Interviewer: The target is an HIT domain-containing protein from Actinomycetes: MIREDAARWVTRGPVVSAFVPLDPLAPGHTLVVPTSHWTDIFDAPPQVLAQAMTLVQLLAEKMRSELKAGGVNILSASGPGSEQSVPHLHFHVVPRWSDDAFTTWPAHQSRHRFVGDPVTQLANAMAAIDTT

The starting minibinder is: MRRYRLEINTNREKGEYEEYDIEEDNLERLLEKVRSADTGALLVDEDGILVFMAETRDSAIEAVRRFLEEVERERR

Backbone model:
Amino acid sequence: MIREDAARWVTRGPVVSAFVPLDPLAPGHTLVVPTSHWTDIFDAPPQVLAQAMTLVQLLAEKMRSELKAGGVNILSASGPGSEQSVPHLHFHVVPRWSDDAFTTWPAHQSRHRFVGDPVTQLANAMAAIDTT
Amino acid sequence: MRRYRLEINTNREKGEYEEYDIEEDNLERLLEKVRSADTGALLVDEDGILVFMAETRDSAIEAVRRFLEEVERERR
């Protein structure tokens, strides 16, 4: 149970919860988390992920209506190399406004090189799931 | 006696963590451990429910302080 004094709650639920980080990136920046502990997108059950994304959608809509955000960024990091800062799955929901001076995307592309055609390799793997 | 699991990120780039099993009568050790974090930390109760998570060392220290204050208040 996340204790009341340890977090500024936006909403609390049995499967997913949302609270304000101590160092928010923008006014209204909210974290959506599974209420139970799951490390990342790889170990969380699909039904937890589905409920998390439903809550993310609701928060984003409220950021537009209540905070007058023009847009919303949704960010999450899972696993080594992704800059995941804490081993609990979380989605950053960050409201955006014109001229807010916040930059989401990096100025340069990944320097990782892939031999072959990564898109085809992914497509084939996805098609294989449907045959089981 | 309640027990907690503290997990701290020890290398953000490699995705390495350390886990500590901490009893309720030994909670002062939370501050010691989170100060050694590379970035963030989380605390889970014995039922697997997240007590707090924080993404930076400084915010994890603050989260621990708030948690300890709440526990002390509940013991009164």
């Amino acid at each position: 149970m996340i204790r009341e004094d340890a977090a500024r709650w936006v909403t609390r639920g049995p499967v997913v919860s949302a609270f304000v980080p101590l160092d928010p990136l923008a006014p209204g920046h909210t974290l959506v988390v599974p209420t139970s502990h799951w490390t990342d997108i790889f170990d969380a059950p699909p039904q937890v992920l589905a409920q998390a994304m439903t809550l993310v959608q609701l928060l984003a809509e409220k950021m537009r209506s209540e905070l007058k955000a023009g847009g919303v960024n949704i960010l999450s990091a899972s696993g080594p190399g992704s800059e995941q800062s804490v081993p609990h799955l979380h989605f950053h929901v960050v409201p955006r406004w014109s001229d807010d001076a916040f930059t989401t995307w990096p100025a340069h592309q990944s320097r990782h090189r892939f031999v072959g055609d990564p898109v085809t390799q992914l497509a084939n793997a996805m098609a294989a799931i449907d045959t089981t | 006696m309640r027990r907690y699991r503290l997990e701290i990120n020890t290398n953000r780039e490699k995705g390495e963590y350390e886990e500590y099993d901490i009893e309720e009568d030994n909670l002062e050790r939370l501050l010691e451990k989170v100060r050694s974090a590379d970035t963030g930390a989380l605390l889970v109760d014995e039922d697997g429910i997240l007590v707090f998570m924080a993404e930076t060392r400084d915010s994890a220290i603050e989260a621990v302080r708030r948690f300890l204050e709440e526990v002390e208040r509940e013991r009164r």

Designer: All structures and binding outcomes here are computed predictions, not measurements.

Interviewer: Binder Glu70, in helix 2, forms a salt bridge with target Arg3. Does Glu70 to Asp give the target a stronger partner?

Designer: No, an equivalent one is predicted, so the start remains the running best. Asp loses Arg3 but touches target Asp5 and hydrogen bonds to the Ala6 backbone, perhaps an even trade.

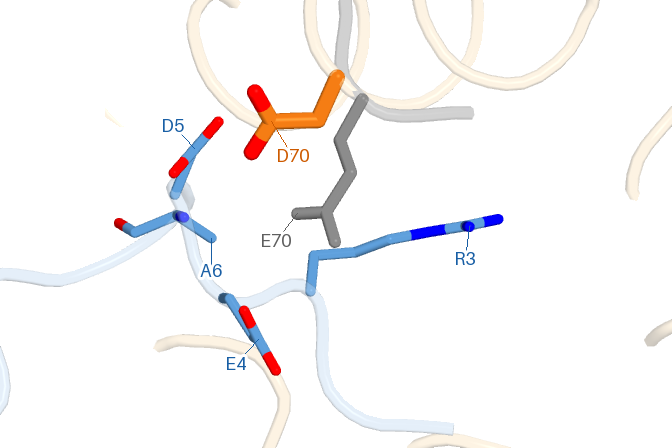
Glu70 to Asp near target Arg3, Asp5 and Ala6, with the old side chain gray, the new orange and target residues blue. In every panel, a dashed line is a polar contact in that particular model; the description keeps to bonds found in a majority of the models.

Interviewer: In a binder loop, Ile49 touches target Met1 and Ser36, while Leu50 touches Ile2 and His88 and pairs backbones with Ile2 and Thr35. How do Ile49 to Glu and Leu50 to Phe affect binding?

Designer: Negatively, in the prediction, so both are dropped. Glu forms a salt bridge with target Arg12, and Phe reaches target Trp9, Phe19, Val33 and His88. However, the pose shifts and those backbone bonds disappear, possibly to accommodate the ring.

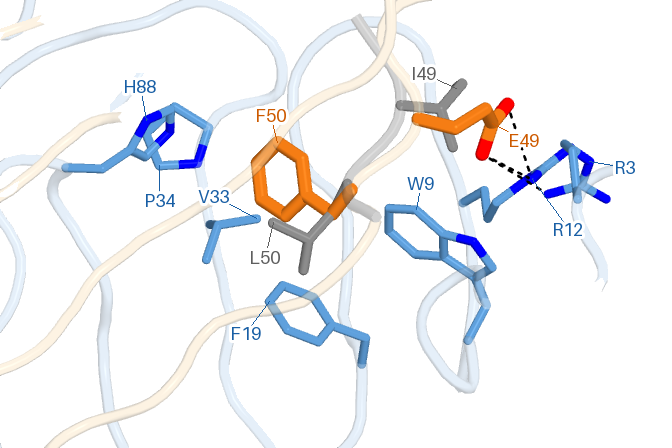
Ile49 to Glu and Leu50 to Phe near target Trp9, Arg12 and Phe19, with the old binder overlaid on the new pose.

Interviewer: Does Ile49 to Ala, trimming that side chain beside target Met1 and Ser36, lose affinity?

Designer: Yes, predicted affinity falls, and Ile stays. Ala only grazes target Thr35, suggesting it is too small to cover this surface.

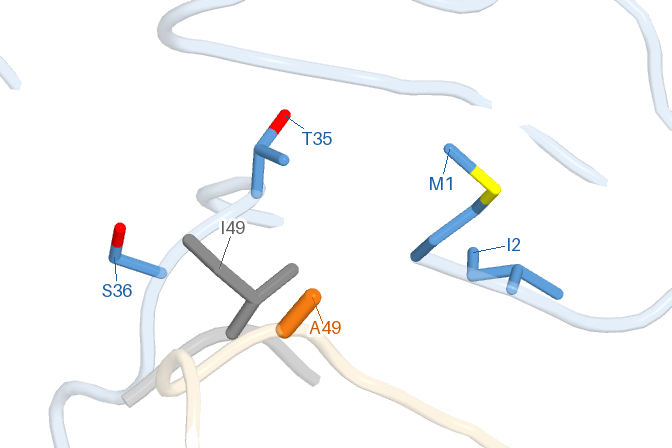
Ile49 to Ala near target Met1, Thr35 and Ser36.

Interviewer: Binder Asn9, in strand 1, bonds to the target's Gln84 backbone and touches Ser85. Leu42, in strand 3, contacts target His37 and Val86 through His88. Is Asn9 to Met with Leu42 to Val worth pursuing?

Designer: Yes, this variant is predicted to bind better and becomes the running best. Met lies along target Gln84 through Pro87, Val retains Pro87 and His88, and binder Glu7 gains a hydrogen bond to target His37. Broader loop coverage may help, though neither mutation is isolated.

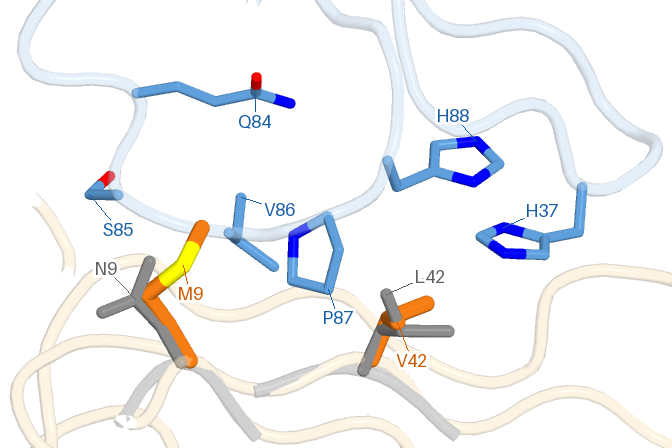
Asn9 to Met and Leu42 to Val near target His37 and Gln84 through His88.

Interviewer: Binder loop residue Arg12 touches target Glu83 through Ser85, and Glu13 pairs backbones with target Gly81. Do Arg12 to Glu and Glu13 to Arg make a stronger partner?

Designer: Yes, a stronger one is predicted, and both carry forward. These positions keep the same partners, so their contacts don't explain the gain.

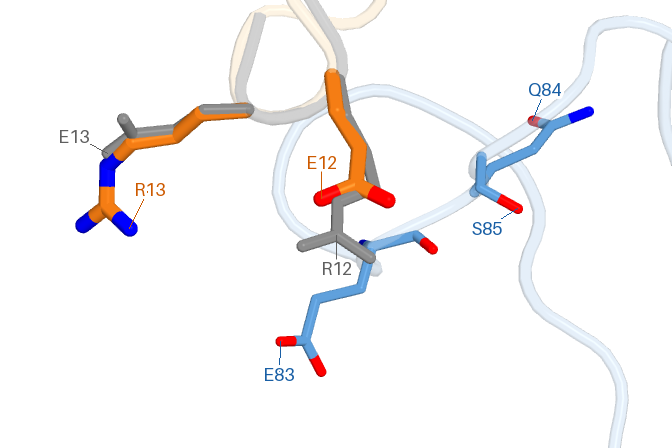
Arg12 to Glu and Glu13 to Arg near target Glu83 through Ser85.

Interviewer: Binder Ala63, in helix 2, has no lasting target contact. How would you describe the impact of Ala63 to Leu?

Designer: Positive for predicted binding, and Leu joins the running best. It reaches target Ala6 and Leu22, probably burying nonpolar surface that a methyl group cannot.

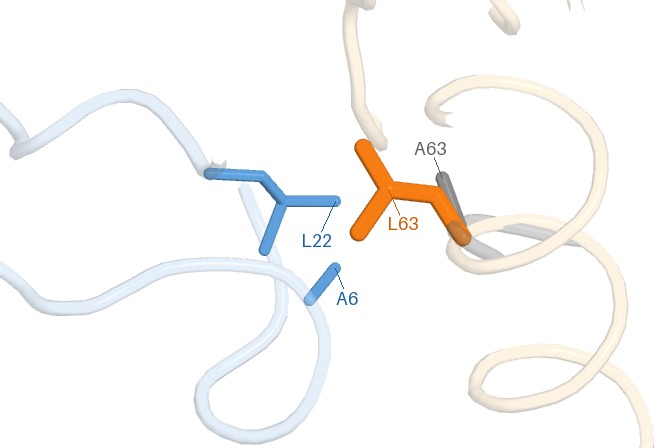
Ala63 to Leu near target Ala6 and Leu22.

Interviewer: Binder Leu50 now touches target His88 and pairs backbones with Thr35. Does Leu50 to Val lose affinity?

Designer: Yes, modelled affinity drops, so Leu stays. Val keeps both contacts and adds target Ile2 and His37, but binder Glu7 stops resting against His37. Branching near the backbone may unsettle neighboring residues.

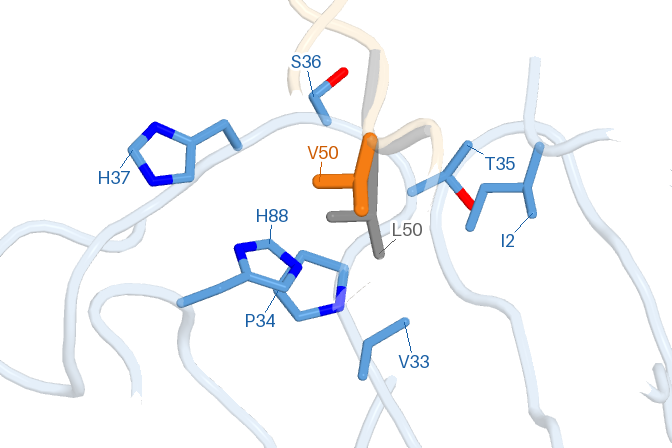
Leu50 to Val near target Ile2, Thr35, His37 and His88.

Interviewer: Binder Met9 spans target Gln84 through Pro87. Is Met9 to Leu worth pursuing?

Designer: No, it is expected to bind worse. Leu touches only target Ser85, suggesting that hydrophobicity is insufficient without Met's flexible reach.

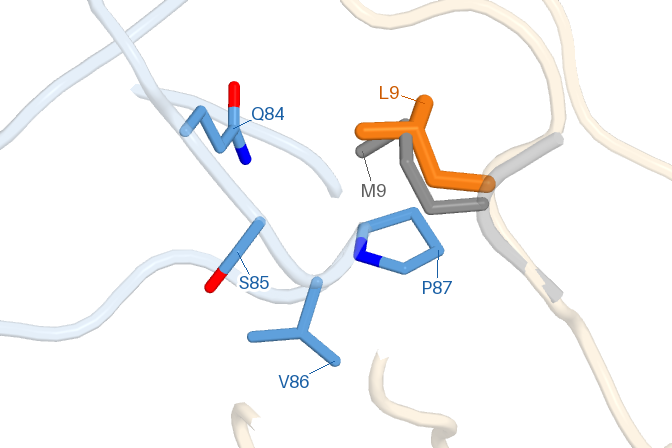
Met9 to Leu near target Gln84 through Pro87.

Interviewer: Binder Thr39, in strand 3, hydrogen bonds to the target's Ser85 backbone, and Glu70 lies against target Arg3 near Asp5. Do Thr39 to Gln and Glu70 to His make a stronger partner?

Designer: No, a weaker one is predicted, and neither is kept. His bonds to target Asp5 and the Met1 and Ile2 backbones, but Gln only brushes Ser85. Losing Thr's hydrogen bond may outweigh those additions, though the mutations' effects can't be separated.

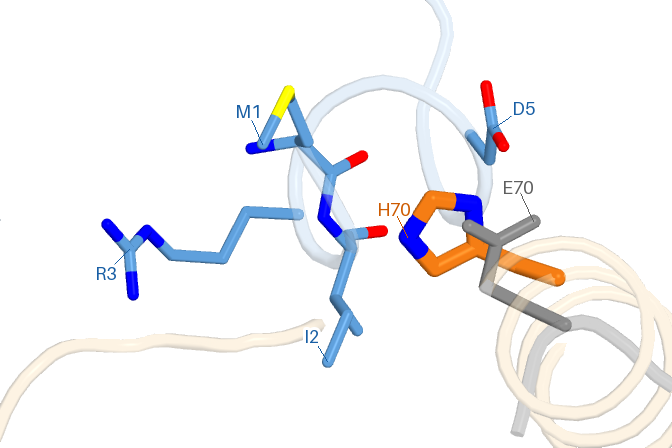
Glu70 to His near target Met1, Ile2, Arg3 and Asp5.

Interviewer: Binder Glu12 rests along target Glu83 through Ser85. What impact does Glu12 to Leu have on binding?

Designer: A negligible one is predicted, so Glu stays. Leu still touches target Glu83 and Ser85, suggesting this position doesn't need a negative charge.

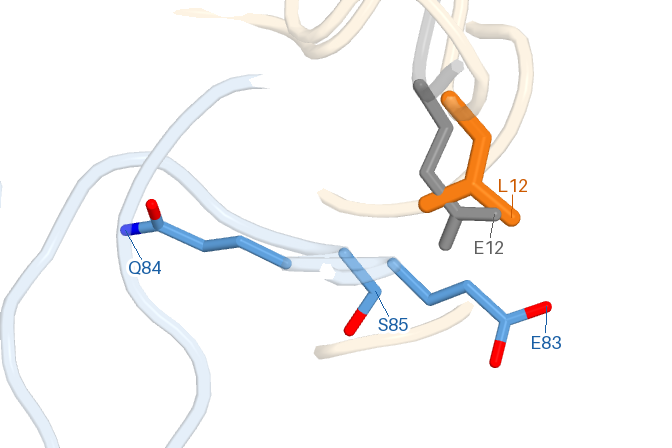
Glu12 to Leu near target Glu83 through Ser85.

Interviewer: Binder Ile49 now touches target Thr35, and loop residue Glu55 hydrogen bonds to target Ser85, His90 and His92. Does Ile49 to Lys with Glu55 to Phe lose affinity?

Designer: Yes, the predicted loss is large, and both are discarded. Lys bonds to target Ser36, while Phe sits against Leu31, Val86 and both histidines. Phe cannot replace the carboxylate's hydrogen bonds, a plausible cause, although Lys may contribute.

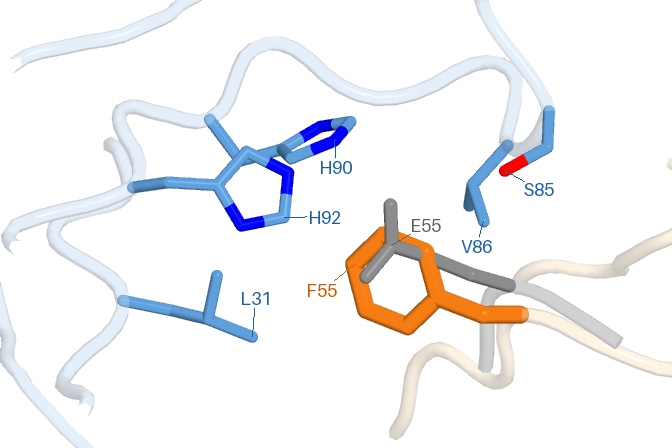
Glu55 to Phe near target Leu31, Val86, His90 and His92.

Interviewer: Binder Val44, in strand 3, touches target His37, and Leu63 meets target Ala6 and Leu22. Is Val44 to Asp with Leu63 to Pro worth pursuing?

Designer: No, predicted binding is far worse. Asp bonds to target His37, and Pro retains only Leu22. Proline may distort the helix, and partly burying Asp may be costly too.

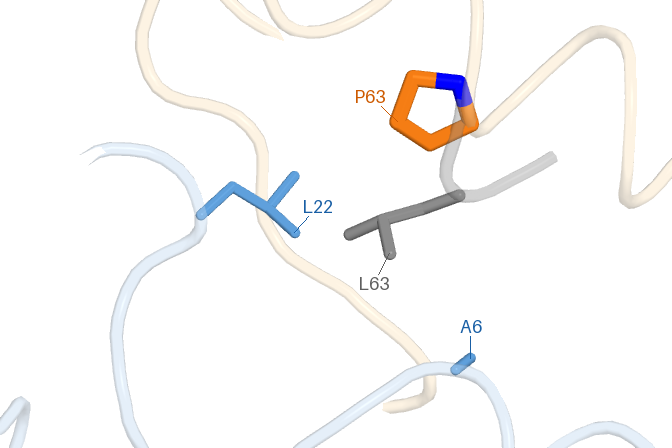
Leu63 to Pro near target Ala6 and Leu22.

Interviewer: Binder Arg13 pairs backbones with target Gly81, and Tyr17, in strand 2, touches target Thr39 and Pro87. Do Arg13 to Ser and Tyr17 to His make a stronger partner?

Designer: No, an equivalent one in the model, leaving the running best unchanged. Ser keeps the backbone bond and His still meets target Pro87, which may be all these positions require.

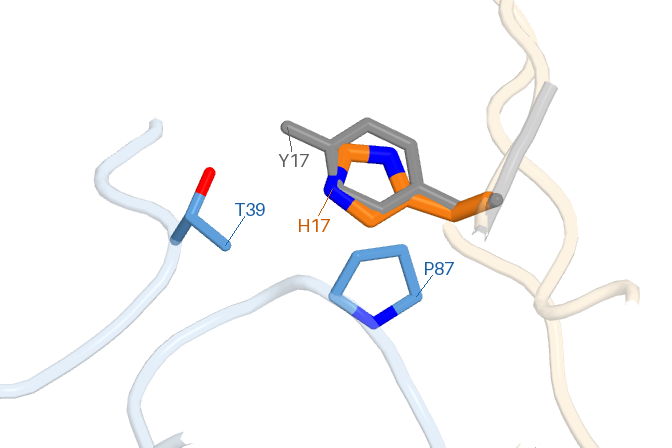
Tyr17 to His near target Thr39 and Pro87.

Interviewer: Binder Gly40, in strand 3, pairs backbones with target Ser85, while Ser59, in helix 2, skims target Leu22 and Asp23. How do Gly40 to Ser and Ser59 to Ile affect binding?

Designer: Very negatively, by prediction, so neither stays. Ile contacts target Leu22, and Ser touches Val86 and bonds to Ser85, but the backbone pairing disappears, as does binder Thr39's hydrogen bond. A side chain at position 40 may crowd the target loop, though Ile could share the blame.

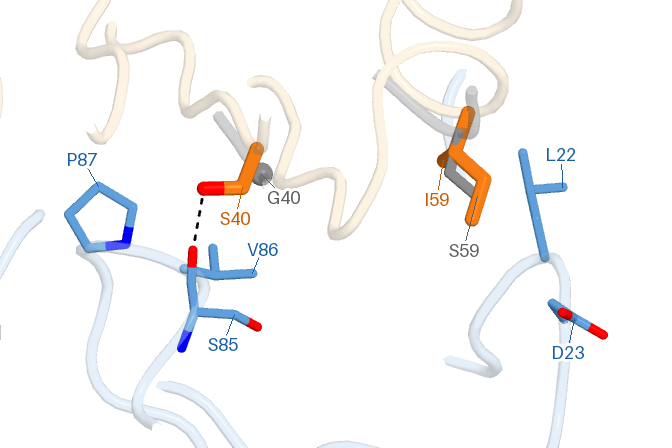
Gly40 to Ser and Ser59 to Ile near target Leu22, Ser85 and Val86.

Interviewer: Returning to binder Met9, along target Gln84 through Pro87, does Met9 to Glu lose affinity?

Designer: Yes, computed affinity falls, and Met remains. Like Leu, Glu touches only target Ser85, and its charged tip probably suits nonpolar Val86 and Pro87 poorly.

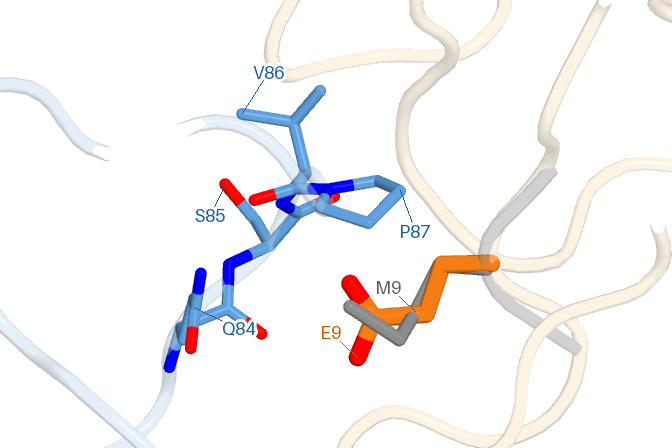
Met9 to Glu near target Gln84 through Pro87.

Interviewer: Binder Glu7, in strand 1, hydrogen bonds to target His37, while binder loop residue Asp45 has no consistent target contact. Is Glu7 to His with Asp45 to Phe worth pursuing?

Designer: No, it is predicted to bind far worse. His loses that bond, and Phe lies against target His37 and His88. Binder Thr39 also loses its bond to target Ser85, suggesting the pair disturbs the wider interface.

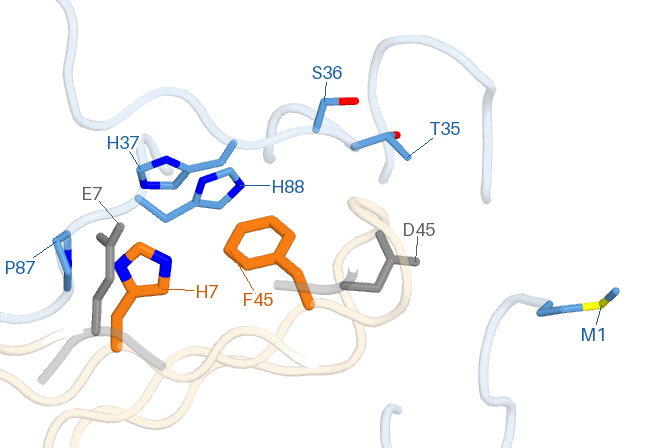
Glu7 to His and Asp45 to Phe near target His37, Pro87 and His88.

Interviewer: Binder Arg66, in helix 2, only skirts target Asp5 and Leu22. Does Arg66 to Asp make a stronger partner?

Designer: No, a comparable one is expected, so Arg stays. Asp makes no stable target contact, and tolerance of a charge reversal suggests a peripheral position.

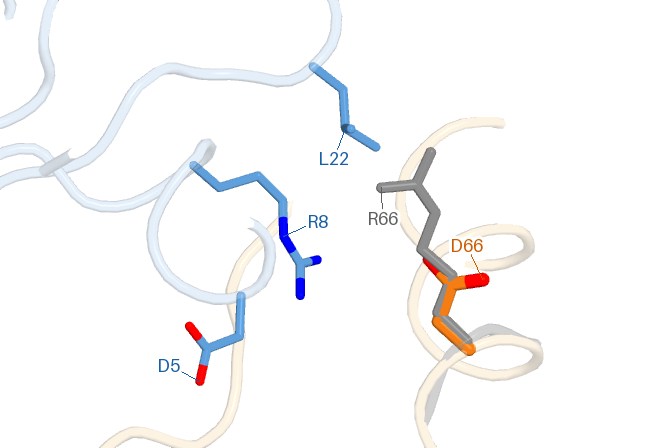
Arg66 to Asp near target Asp5, Arg8 and Leu22.

Interviewer: Binder Asp45 has no regular partner on the target. What is the impact of Asp45 to Met?

Designer: Negative for modelled binding, so Asp remains. Met reaches target Met1, but binder Tyr17, Thr39 and Val51 each lose some packing, perhaps because the new contact nudges the binder.

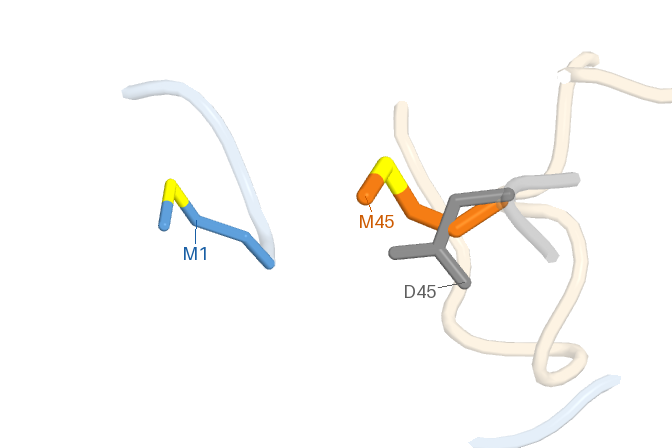
Asp45 to Met near target Met1.

Interviewer: Which design is best overall?

Designer: The one carrying Asn9 to Met, Arg12 to Glu, Glu13 to Arg, Leu42 to Val and Ala63 to Leu. It is predicted to bind far better than the start, with a confidently modelled interface: MRRYRLEIMTNERKGEYEEYDIEEDNLERLLEKVRSADTGAVLVDEDGILVFMAETRDSAIELVRRFLEEVERERR

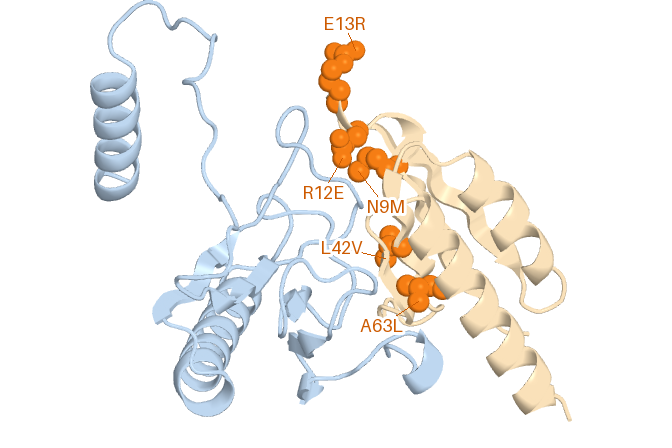
The final complex, with the target pale blue, the binder pale orange and the mutated side chains as orange spheres.

Interviewer: What does this target want from a binder?

Designer: The predictions favor a close fit along the target loop from Gln84 to His88, with long, flexible Met at binder position 9 and compact Thr39, Gly40 and Val42. They also favor nonpolar binder side chains of suitable size: Leu63 against target Ala6 and Leu22, Ile49 by Thr35, and Leu50 against His88. Binder Glu7 and Glu55 appear to suit the target's histidines, though that evidence, like that for positions 39, 40 and 42, comes from paired mutations.

Binder positions 12, 13, 17, 66 and 70 tolerate some change. The predictions argue against shrinking positions 49 or 50 and placing hydrophobic bulk at 45. Less directly, they discourage proline in helix 2 and trading away hydrogen bonds to the target's backbone or histidines for extra packing.